The target was UDP-glucose 4-epimerase from Pseudomonadota.

Target sequence: MPTDRVIATPEAVALLDRLAAKHGPLMLHLSGGCCDGSAPLCLPLGEFRLGGRDLCLGTVAGAPFCMSDDTFQWWRNTQVILDVIQARGGGFSLEAPDGVRFTARARLFTDDELAGLSDPRPAEHL

Starting minibinder sequence: GPIRITEQARRTEPGAKKVLFGLKQGKKLAAVVYTLDENGISSELVKDTPEARRLSEAVRDELLRLAREAFKQQ

Structure prediction before any mutation:
């Protein structure tokens, strides 16, 4: 059974749909963070300067979810579950004015799931 | 070891210009947003780690120089 490296909660999908309606096509980038609770950035597609070491793990609600290969070493055996939490303060991420933040929750893949995973694709030319 | 500064994104908004920098030293990372608006230039740590809080004056000066250049180009 194919397994996605990244999935999203219904709350994260709803937020992505709302932001996409406001800002156009989106992307997410997890710039570091090894563990549950890491905060990916949500940006208009094309705004983040993707390089040759960036990987795309998949899409959620139409938005590519990316990270560097260094960050991916920490996530290679772990599913990203994109979720939304209440958070205060400013930031660069598109959801910040709404008083919320995207968060990456972590679920360890089973051995069977790992056997069925494919490598992430290069993200540089998205 | 040396800190590498990378401009990760820019954004021009009504009334503000923003630039996002990533800082990398080995595996440790920080991120800083610089904003230029009617109140002048301000900065915010997007990832607040002990390493990010202890940036040298030279790194902070270089970040500000890069931010000013990025703002001119927007």
């Amino acid at each position: 059974m194919p397994t996605d490296r990244v999935i999203a909660t219904p709350e994260a999908v709803a937020l992505l749909d709302r932001l996409a309606a406001k800002h156009g096509p989106l992307m997410l980038h997890l710039s570091g963070g090894c563990c549950d609770g890491s905060a990916p950035l949500c940006l208009p597609l094309g705004e983040f300067r993707l390089g040759g070491r960036d990987l795309c793990l998949g899409t959620v609600a139409g938005a590519p979810f990316c990270m560097s290969d260094d960050t991916f070493q920490w996530w290679r055996n772990t599913q990203v579950i994109l979720d939304v939490i209440q958070a205060r303060g400013g930031g660069f991420s598109l959801e910040a004015p709404d008083g919320v933040r995207f968060t990456a929750r972590a679920r360890l893949f089973t051995d069977d799931e790992l056997a069925g995973l494919s490598d992430p694709r290069p993200a540089e030319h998205l | 070891g040396p800190i590498r500064i990378t401009e990760q994104a820019r954004r021009t908004e009504p009334g503000a210009k923003k630039v996002l920098f990533g800082l990398k030293q080995g595996k440790k990372l920080a991120a800083v947003v610089y904003t230029l608006d009617e109140n002048g230039i301000s900065s915010e740590l997007v990832k607040d780690t002990p390493e990010a809080r202890r940036l040298s004056e030279a790194v902070r000066d270089e970040l500000l120089r890069l931010a000013r250049e990025a703002f001119k180009q927007q």

All structures and binding effects described here were computed, not measured.

In the first candidate, alanine in place of the binder's Arg11 was predicted to render the binder far less potent at binding the target. Arg11, on the first strand, had lain against target Glu47 and Phe92, forming a salt bridge with the former and a hydrogen bond to the backbone of the latter. A methyl side chain could make neither polar interaction, and no reliable binding pose emerged. The starting design remained the incumbent.

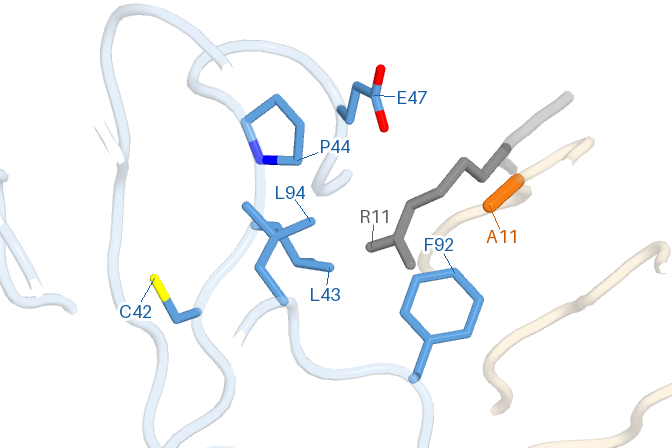
Alanine (orange) in place of binder Arg11 (gray), with target residues including Glu47 and Phe92 in blue. In every panel, a dashed line is a polar contact in that particular model; a bond that most other predictions lack is treated as absent in the text.

Leucine in place of Arg11 seemed to hurt predicted binding severely. This candidate could not be placed on the target with confidence either. Leucine offered more nonpolar surface than alanine, so hydrophobic bulk alone was apparently no substitute for arginine's reach, charge and hydrogen bonding.

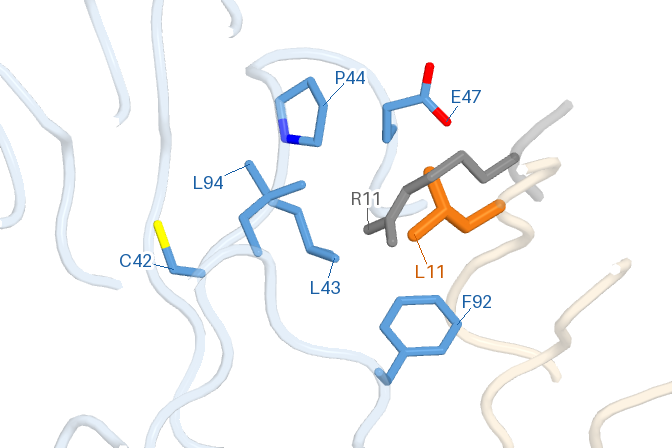
Leucine in place of binder Arg11, near target Leu43, Glu47 and Phe92.

With lysine in place of Arg11, modelled binding was greatly reduced. Although the positive charge was conserved, the pose was again uncertain. This suggested a need for arginine's flat guanidinium group, which can donate hydrogen bonds in several directions and so engage target Glu47 and the Phe92 backbone together.

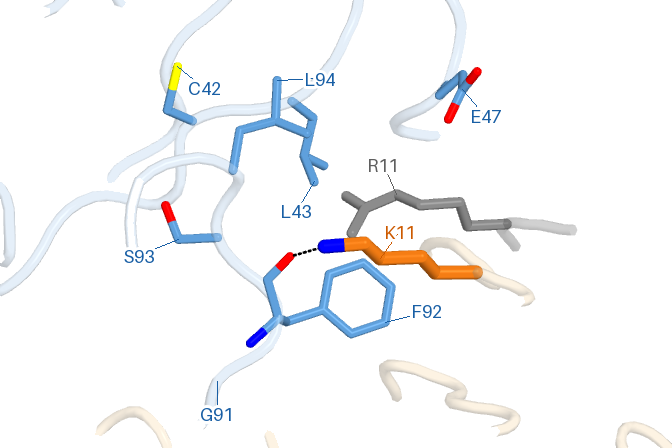
Lysine in place of binder Arg11, near target Glu47, Gly91 and Phe92.

With valine in place of Arg10 and isoleucine in place of Val19, the binder was expected to grip the target far worse. Arg10, on the first strand, had sat near the like charge of target Arg49, while Val19, on the second, had only grazed target Phe92. These contacts did not explain the loss, and no dependable pose was available to help separate the two mutations.

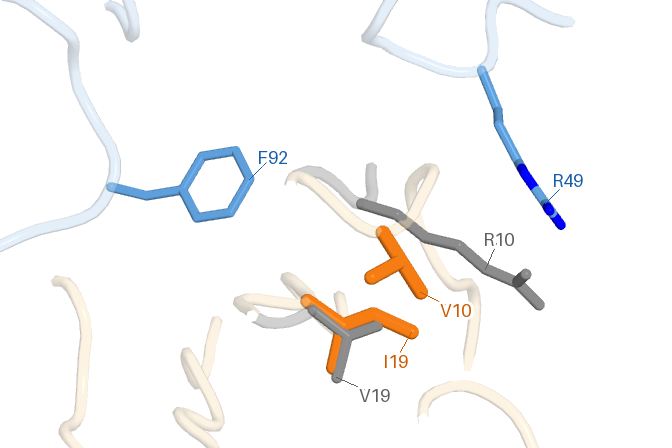
Valine and isoleucine in place of binder Arg10 and Val19, overlaid on the earlier pose with target Arg49 and Phe92.

Glutamine in place of Ala31 rendered the binder more potent in the prediction. The alanine, on the third strand, had made no consistent contact, whereas glutamine rested against Ser31 in a target loop. The longer, polar side chain probably spanned a gap that a methyl group left open. This candidate became the incumbent.

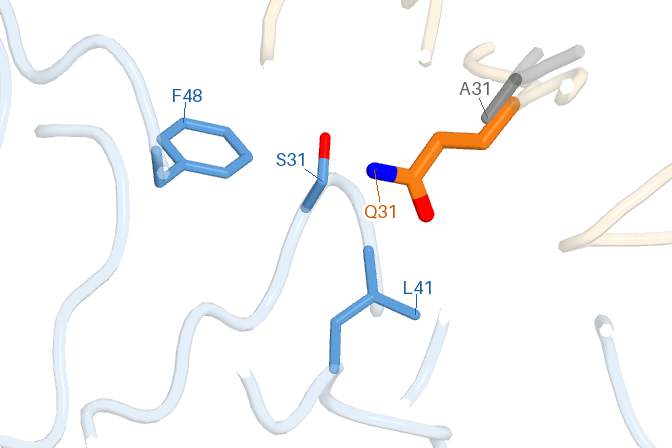
Glutamine in place of binder Ala31, with target Ser31, Leu41 and Phe48.

Glutamate in place of Arg10 appeared to hurt computed binding badly. It exchanged the like-charge pairing with target Arg49 for a salt bridge and added a main-chain hydrogen bond with target Glu47. However, binder Glu7 lost its own salt bridge to Arg49 and lay against target Ser31 and Phe48, while binder Gln8 moved its packing from Phe48 to Arg49. The new ion pair may have displaced a more valuable one.

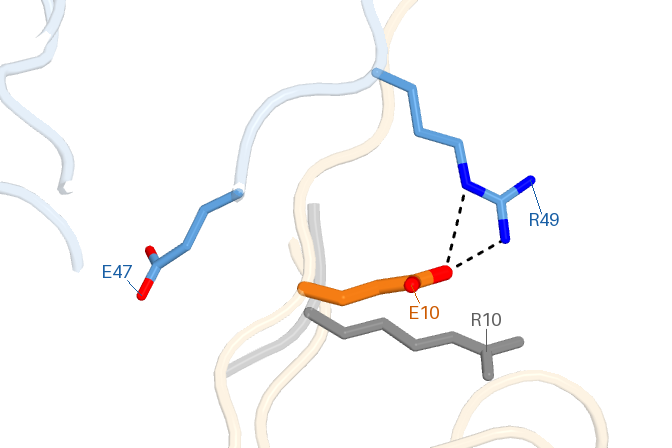
Glutamate in place of binder Arg10, with target Glu47 and Arg49.

With aspartate in place of Arg10, binding was predicted to fall sharply. The shorter acid found no steady partner, the binder shifted, and Glu44 on its fourth strand lost a hydrogen bond to the backbone of target Gly91. Both acids had now fared poorly, suggesting that negative charge was unwelcome here despite the nearby target arginine.

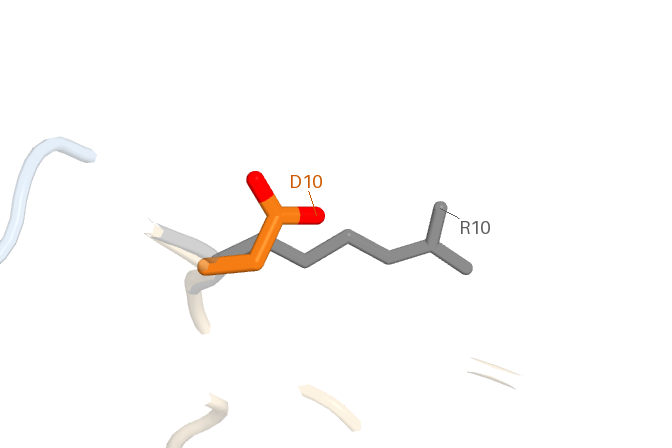
Aspartate in place of binder Arg10, with the old binder overlaid on the new pose and no target residue close enough to draw.

With glutamine in place of Lys18, the modelled binder gripped the target about as well as the incumbent. This second-strand position lost its hydrogen bond to the backbone of target Gly91 but stayed against Phe92. Neither that bond nor the charge appeared essential, perhaps because water competes well for exposed polar groups. The mutation was not carried forward.

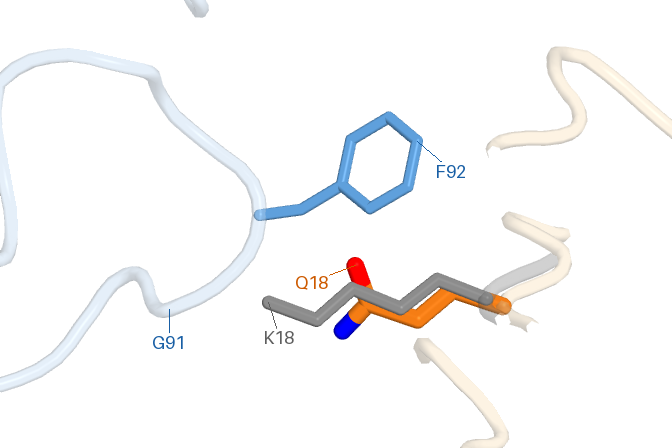
Glutamine in place of binder Lys18, with target Gly91 and Phe92.

Serine in place of Glu7, together with alanine in place of Glu44, was computed to make the binder much less potent. Ser7 touched target Phe48 instead of forming a salt bridge with Arg49, and Ala44 lost the hydrogen bond to target Gly91. The pose shifted, rearranging contacts along the first strand. Either mutation, or both, could have been responsible.

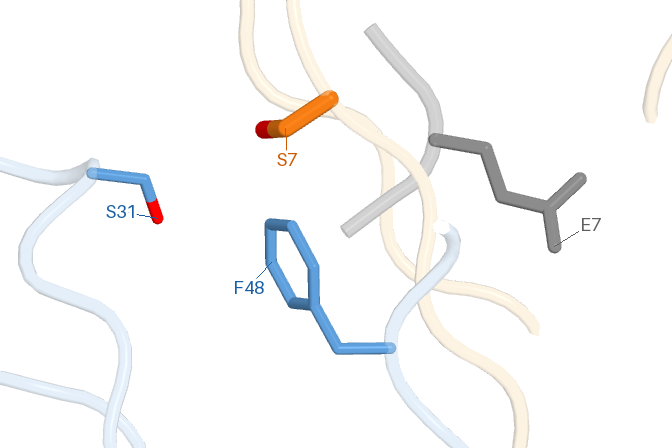
Serine in place of binder Glu7, with target Ser31 and Phe48 and the old binder overlaid on the new pose.

Arginine in place of Glu7 seemed very harmful to predicted binding. The glutamate had lain along target Arg49 and paired with its charge, and after the reversal no credible pose was found. Replacing that attraction with repulsion was the likely cause, consistent with the earlier losses that accompanied breaking this salt bridge.

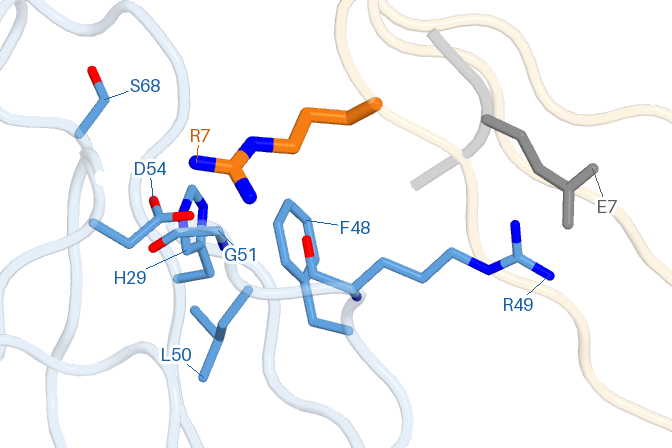
Arginine in place of binder Glu7, overlaid on the earlier pose near target Phe48, Arg49 and Asp54.

With lysine in place of Arg11, this time in the incumbent carrying Gln31, expected binding was again greatly reduced. Lysine kept both the packing against target Phe92 and the hydrogen bond to its backbone, but no longer engaged target Glu47. Binder Ala9 also lost contact with that glutamate, and binder Glu44 lost its bond to target Gly91. A new contact between binder Leu20 and target Phe48 evidently did not compensate. Lysine seemed able to serve only one of arginine's partners.

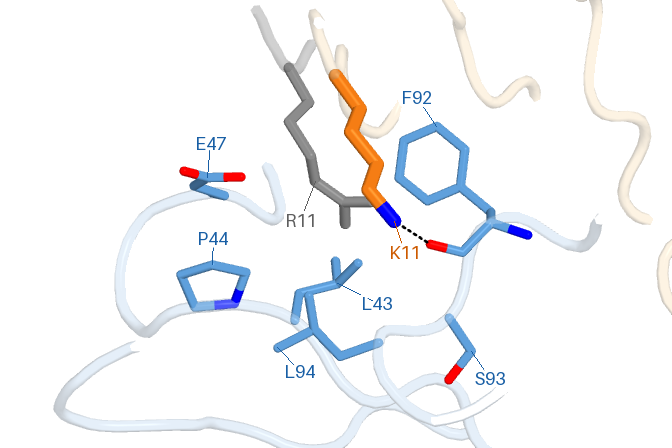
Lysine in place of binder Arg11, near target Pro44, Glu47 and Phe92.

With isoleucine in place of Glu7 and phenylalanine in place of Leu20, the binder's predicted grip was far worse. Isoleucine could not form the salt bridge to target Arg49, and a larger ring on the second strand may have crowded target Phe92, against which Leu20 had rested. The pose was too uncertain to check either explanation.

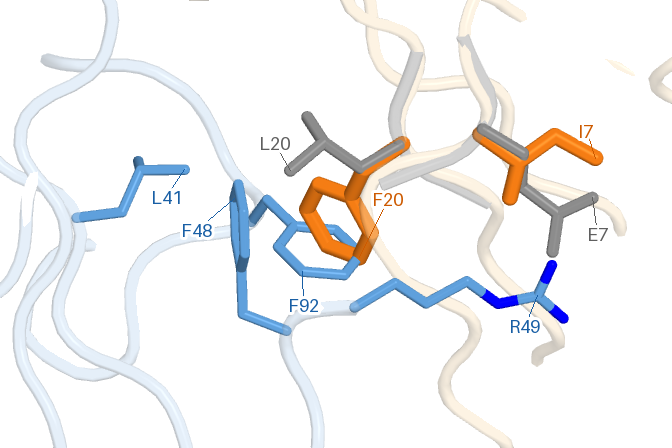
Phenylalanine and isoleucine in place of binder Leu20 and Glu7, overlaid on the earlier pose with target Leu41, Phe48, Arg49 and Phe92.

Lysine in place of Leu29, with glutamate in place of Lys47, was predicted to render the binder more potent. Leu29, on the third strand, had simply leaned on target Gly32. Lys29 formed a salt bridge with target Asp70 and hydrogen bonds to Ser68 and Thr71, a polar patch well suited to an amine. In a binder loop, position 47 traded a hydrogen bond to the backbone of target Gly32 for one to the backbone of Ala39, against which it also packed. Binder Leu20 gained contact with target Phe48. Neither mutation was tested alone, and both passed into the new incumbent.

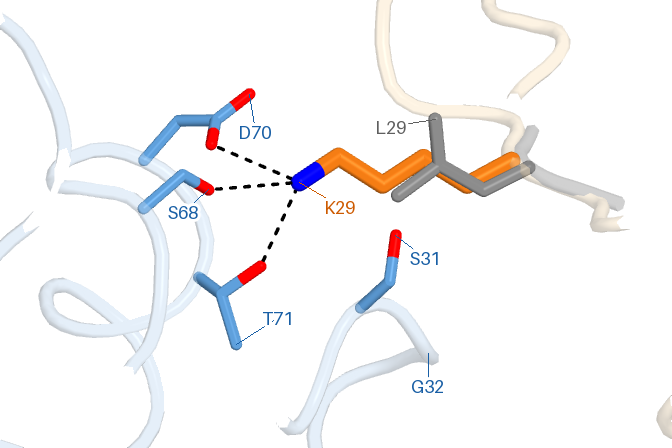
Lysine in place of binder Leu29, near target Gly32, Ser68, Asp70 and Thr71.

Isoleucine in place of Lys27 and aspartate in place of the binder's Glu47 seemed not to matter for computed binding. Lys27, in a loop, had lain against target Trp74, which isoleucine only brushed. The shorter Asp47 lost hold of target Ala39, while binder Gln31 gained a hydrogen bond to target Ser31. Both loop contacts therefore looked dispensable, although opposing effects could have cancelled. The incumbent was retained.

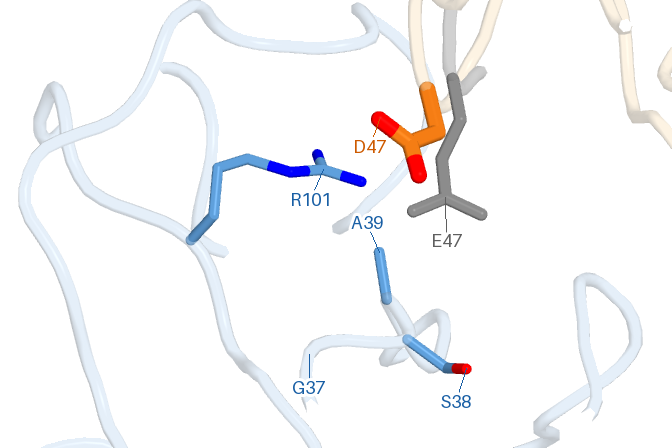
Aspartate in place of binder Glu47, with target Gly37, Ser38, Ala39 and Arg101.

With threonine in place of Ala9 and glutamine in place of Arg10, modelled binding was strongly reduced, and no trustworthy pose remained. Ala9 had nestled against target Glu47 and Phe92, which Arg10 scarcely reached in this incumbent. A branched side chain might not have fitted at position 9, but this candidate alone could not distinguish the two mutations.

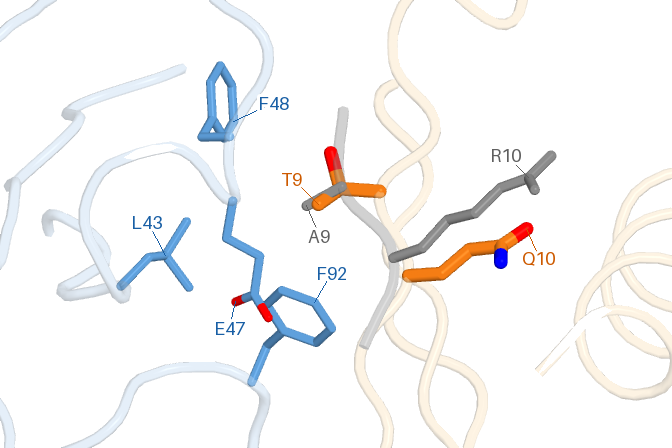
Threonine and glutamine in place of binder Ala9 and Arg10, with target Leu43, Glu47, Phe48 and Phe92.

With leucine in place of Lys18, the binder was expected to hold the target about equally well. Like glutamine before it, leucine gave up the hydrogen bond to target Gly91 and preserved contact with Phe92. Binder Glu47 also stopped packing against target Ala39. A side chain able to lie on the aromatic ring seemed sufficient at position 18, and the incumbent kept its lysine.

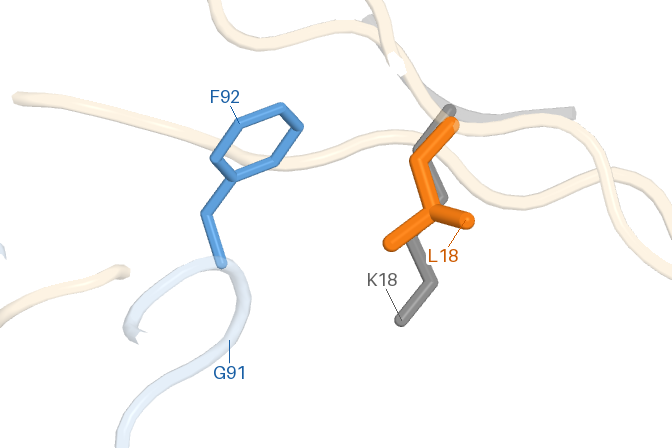
Leucine in place of binder Lys18, with target Gly91 and Phe92.

Serine in place of Arg11 left the binder with far lower predicted potency. Serine still touched target Phe92 but made neither the hydrogen bond to its backbone nor any contact with target Glu47, from which binder Ala9 also parted. Binder Lys29 gained a hydrogen bond to the backbone of target Ser31, apparently too little to offset these losses.

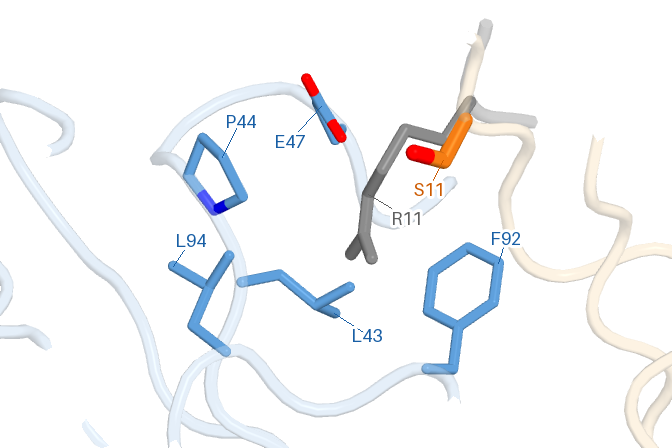
Serine in place of binder Arg11, near target Glu47, Phe92 and Leu94.

Glutamine in place of Arg10, on its own, appeared to make little difference to computed binding and was not adopted. Both side chains only skimmed target Glu47 and Phe92, so position 10 seemed not to need a positive charge. The result also pointed to Thr9 as the damaging member of the earlier pair, at least in that combination.

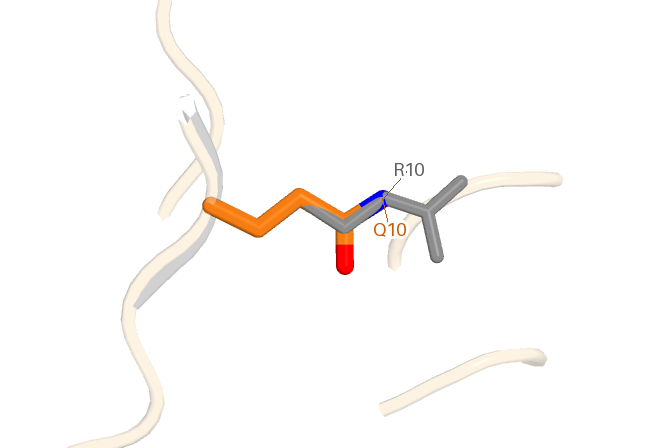
Glutamine in place of binder Arg10, with no target residue close enough to draw.

With glutamine in place of Arg11 and tyrosine in place of the binder's Glu47, predicted binding was greatly diminished. Gln11 left target Glu47 and Phe92 for Leu108 and Thr110, hydrogen bonding to the Leu108 backbone. Tyr47 left target Ala39 to bond with Asp70 and lie against Gln73 and Trp74. Loss of the arginine was the likeliest cause, given its other replacements, although tyrosine may have contributed.

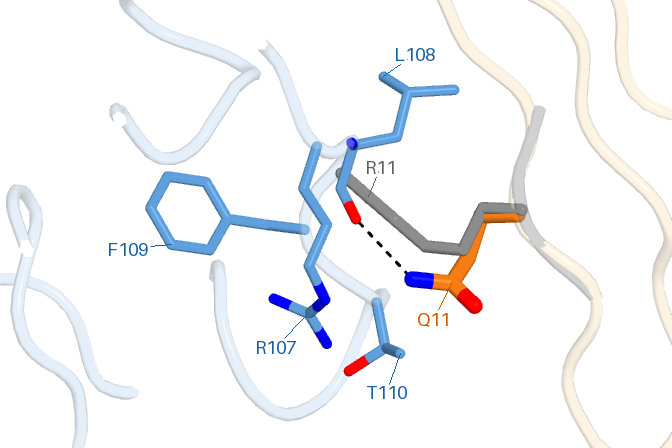
Glutamine in place of binder Arg11, near target Leu108 and Thr110, with the old binder overlaid on the new pose.

The best design overall carried lysine in place of Leu29, glutamine in place of Ala31 and glutamate in place of Lys47. It was predicted to bind far better than the starting design, and its interface was modelled with confidence.

Final sequence: GPIRITEQARRTEPGAKKVLFGLKQGKKKAQVVYTLDENGISSELVEDTPEARRLSEAVRDELLRLAREAFKQQ

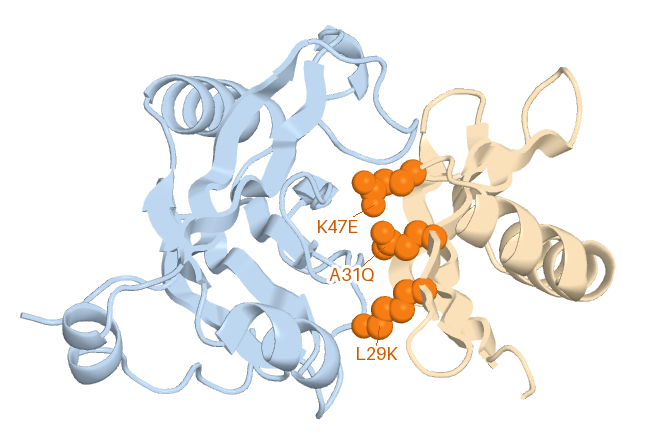
The whole final complex, with the target pale blue, the binder pale orange and the side chains that differ from the start as orange spheres.

The predictions favored a binder anchored by its first strand to the target loops bearing Glu47 to Arg49 and Phe92. That strand called for arginine at position 11 to join target Glu47 and Phe92, glutamate at position 7 to pair with target Arg49, and probably a side chain as small as alanine at position 9. On the third strand, they favored long polar side chains: glutamine at position 31 against target Ser31, and lysine at position 29 toward target Ser68, Asp70 and Thr71, the latter tested only alongside glutamate at binder position 47. Binder position 18 accepted lysine, glutamine or leucine, each of which touched target Phe92, and loop positions 27 and 47 tolerated a joint change. The predictions argued against replacing binder Arg11, even with lysine, placing an acid at position 10 or reversing the charge at position 7, and, less certainly, against removing that charge or enlarging Ala9.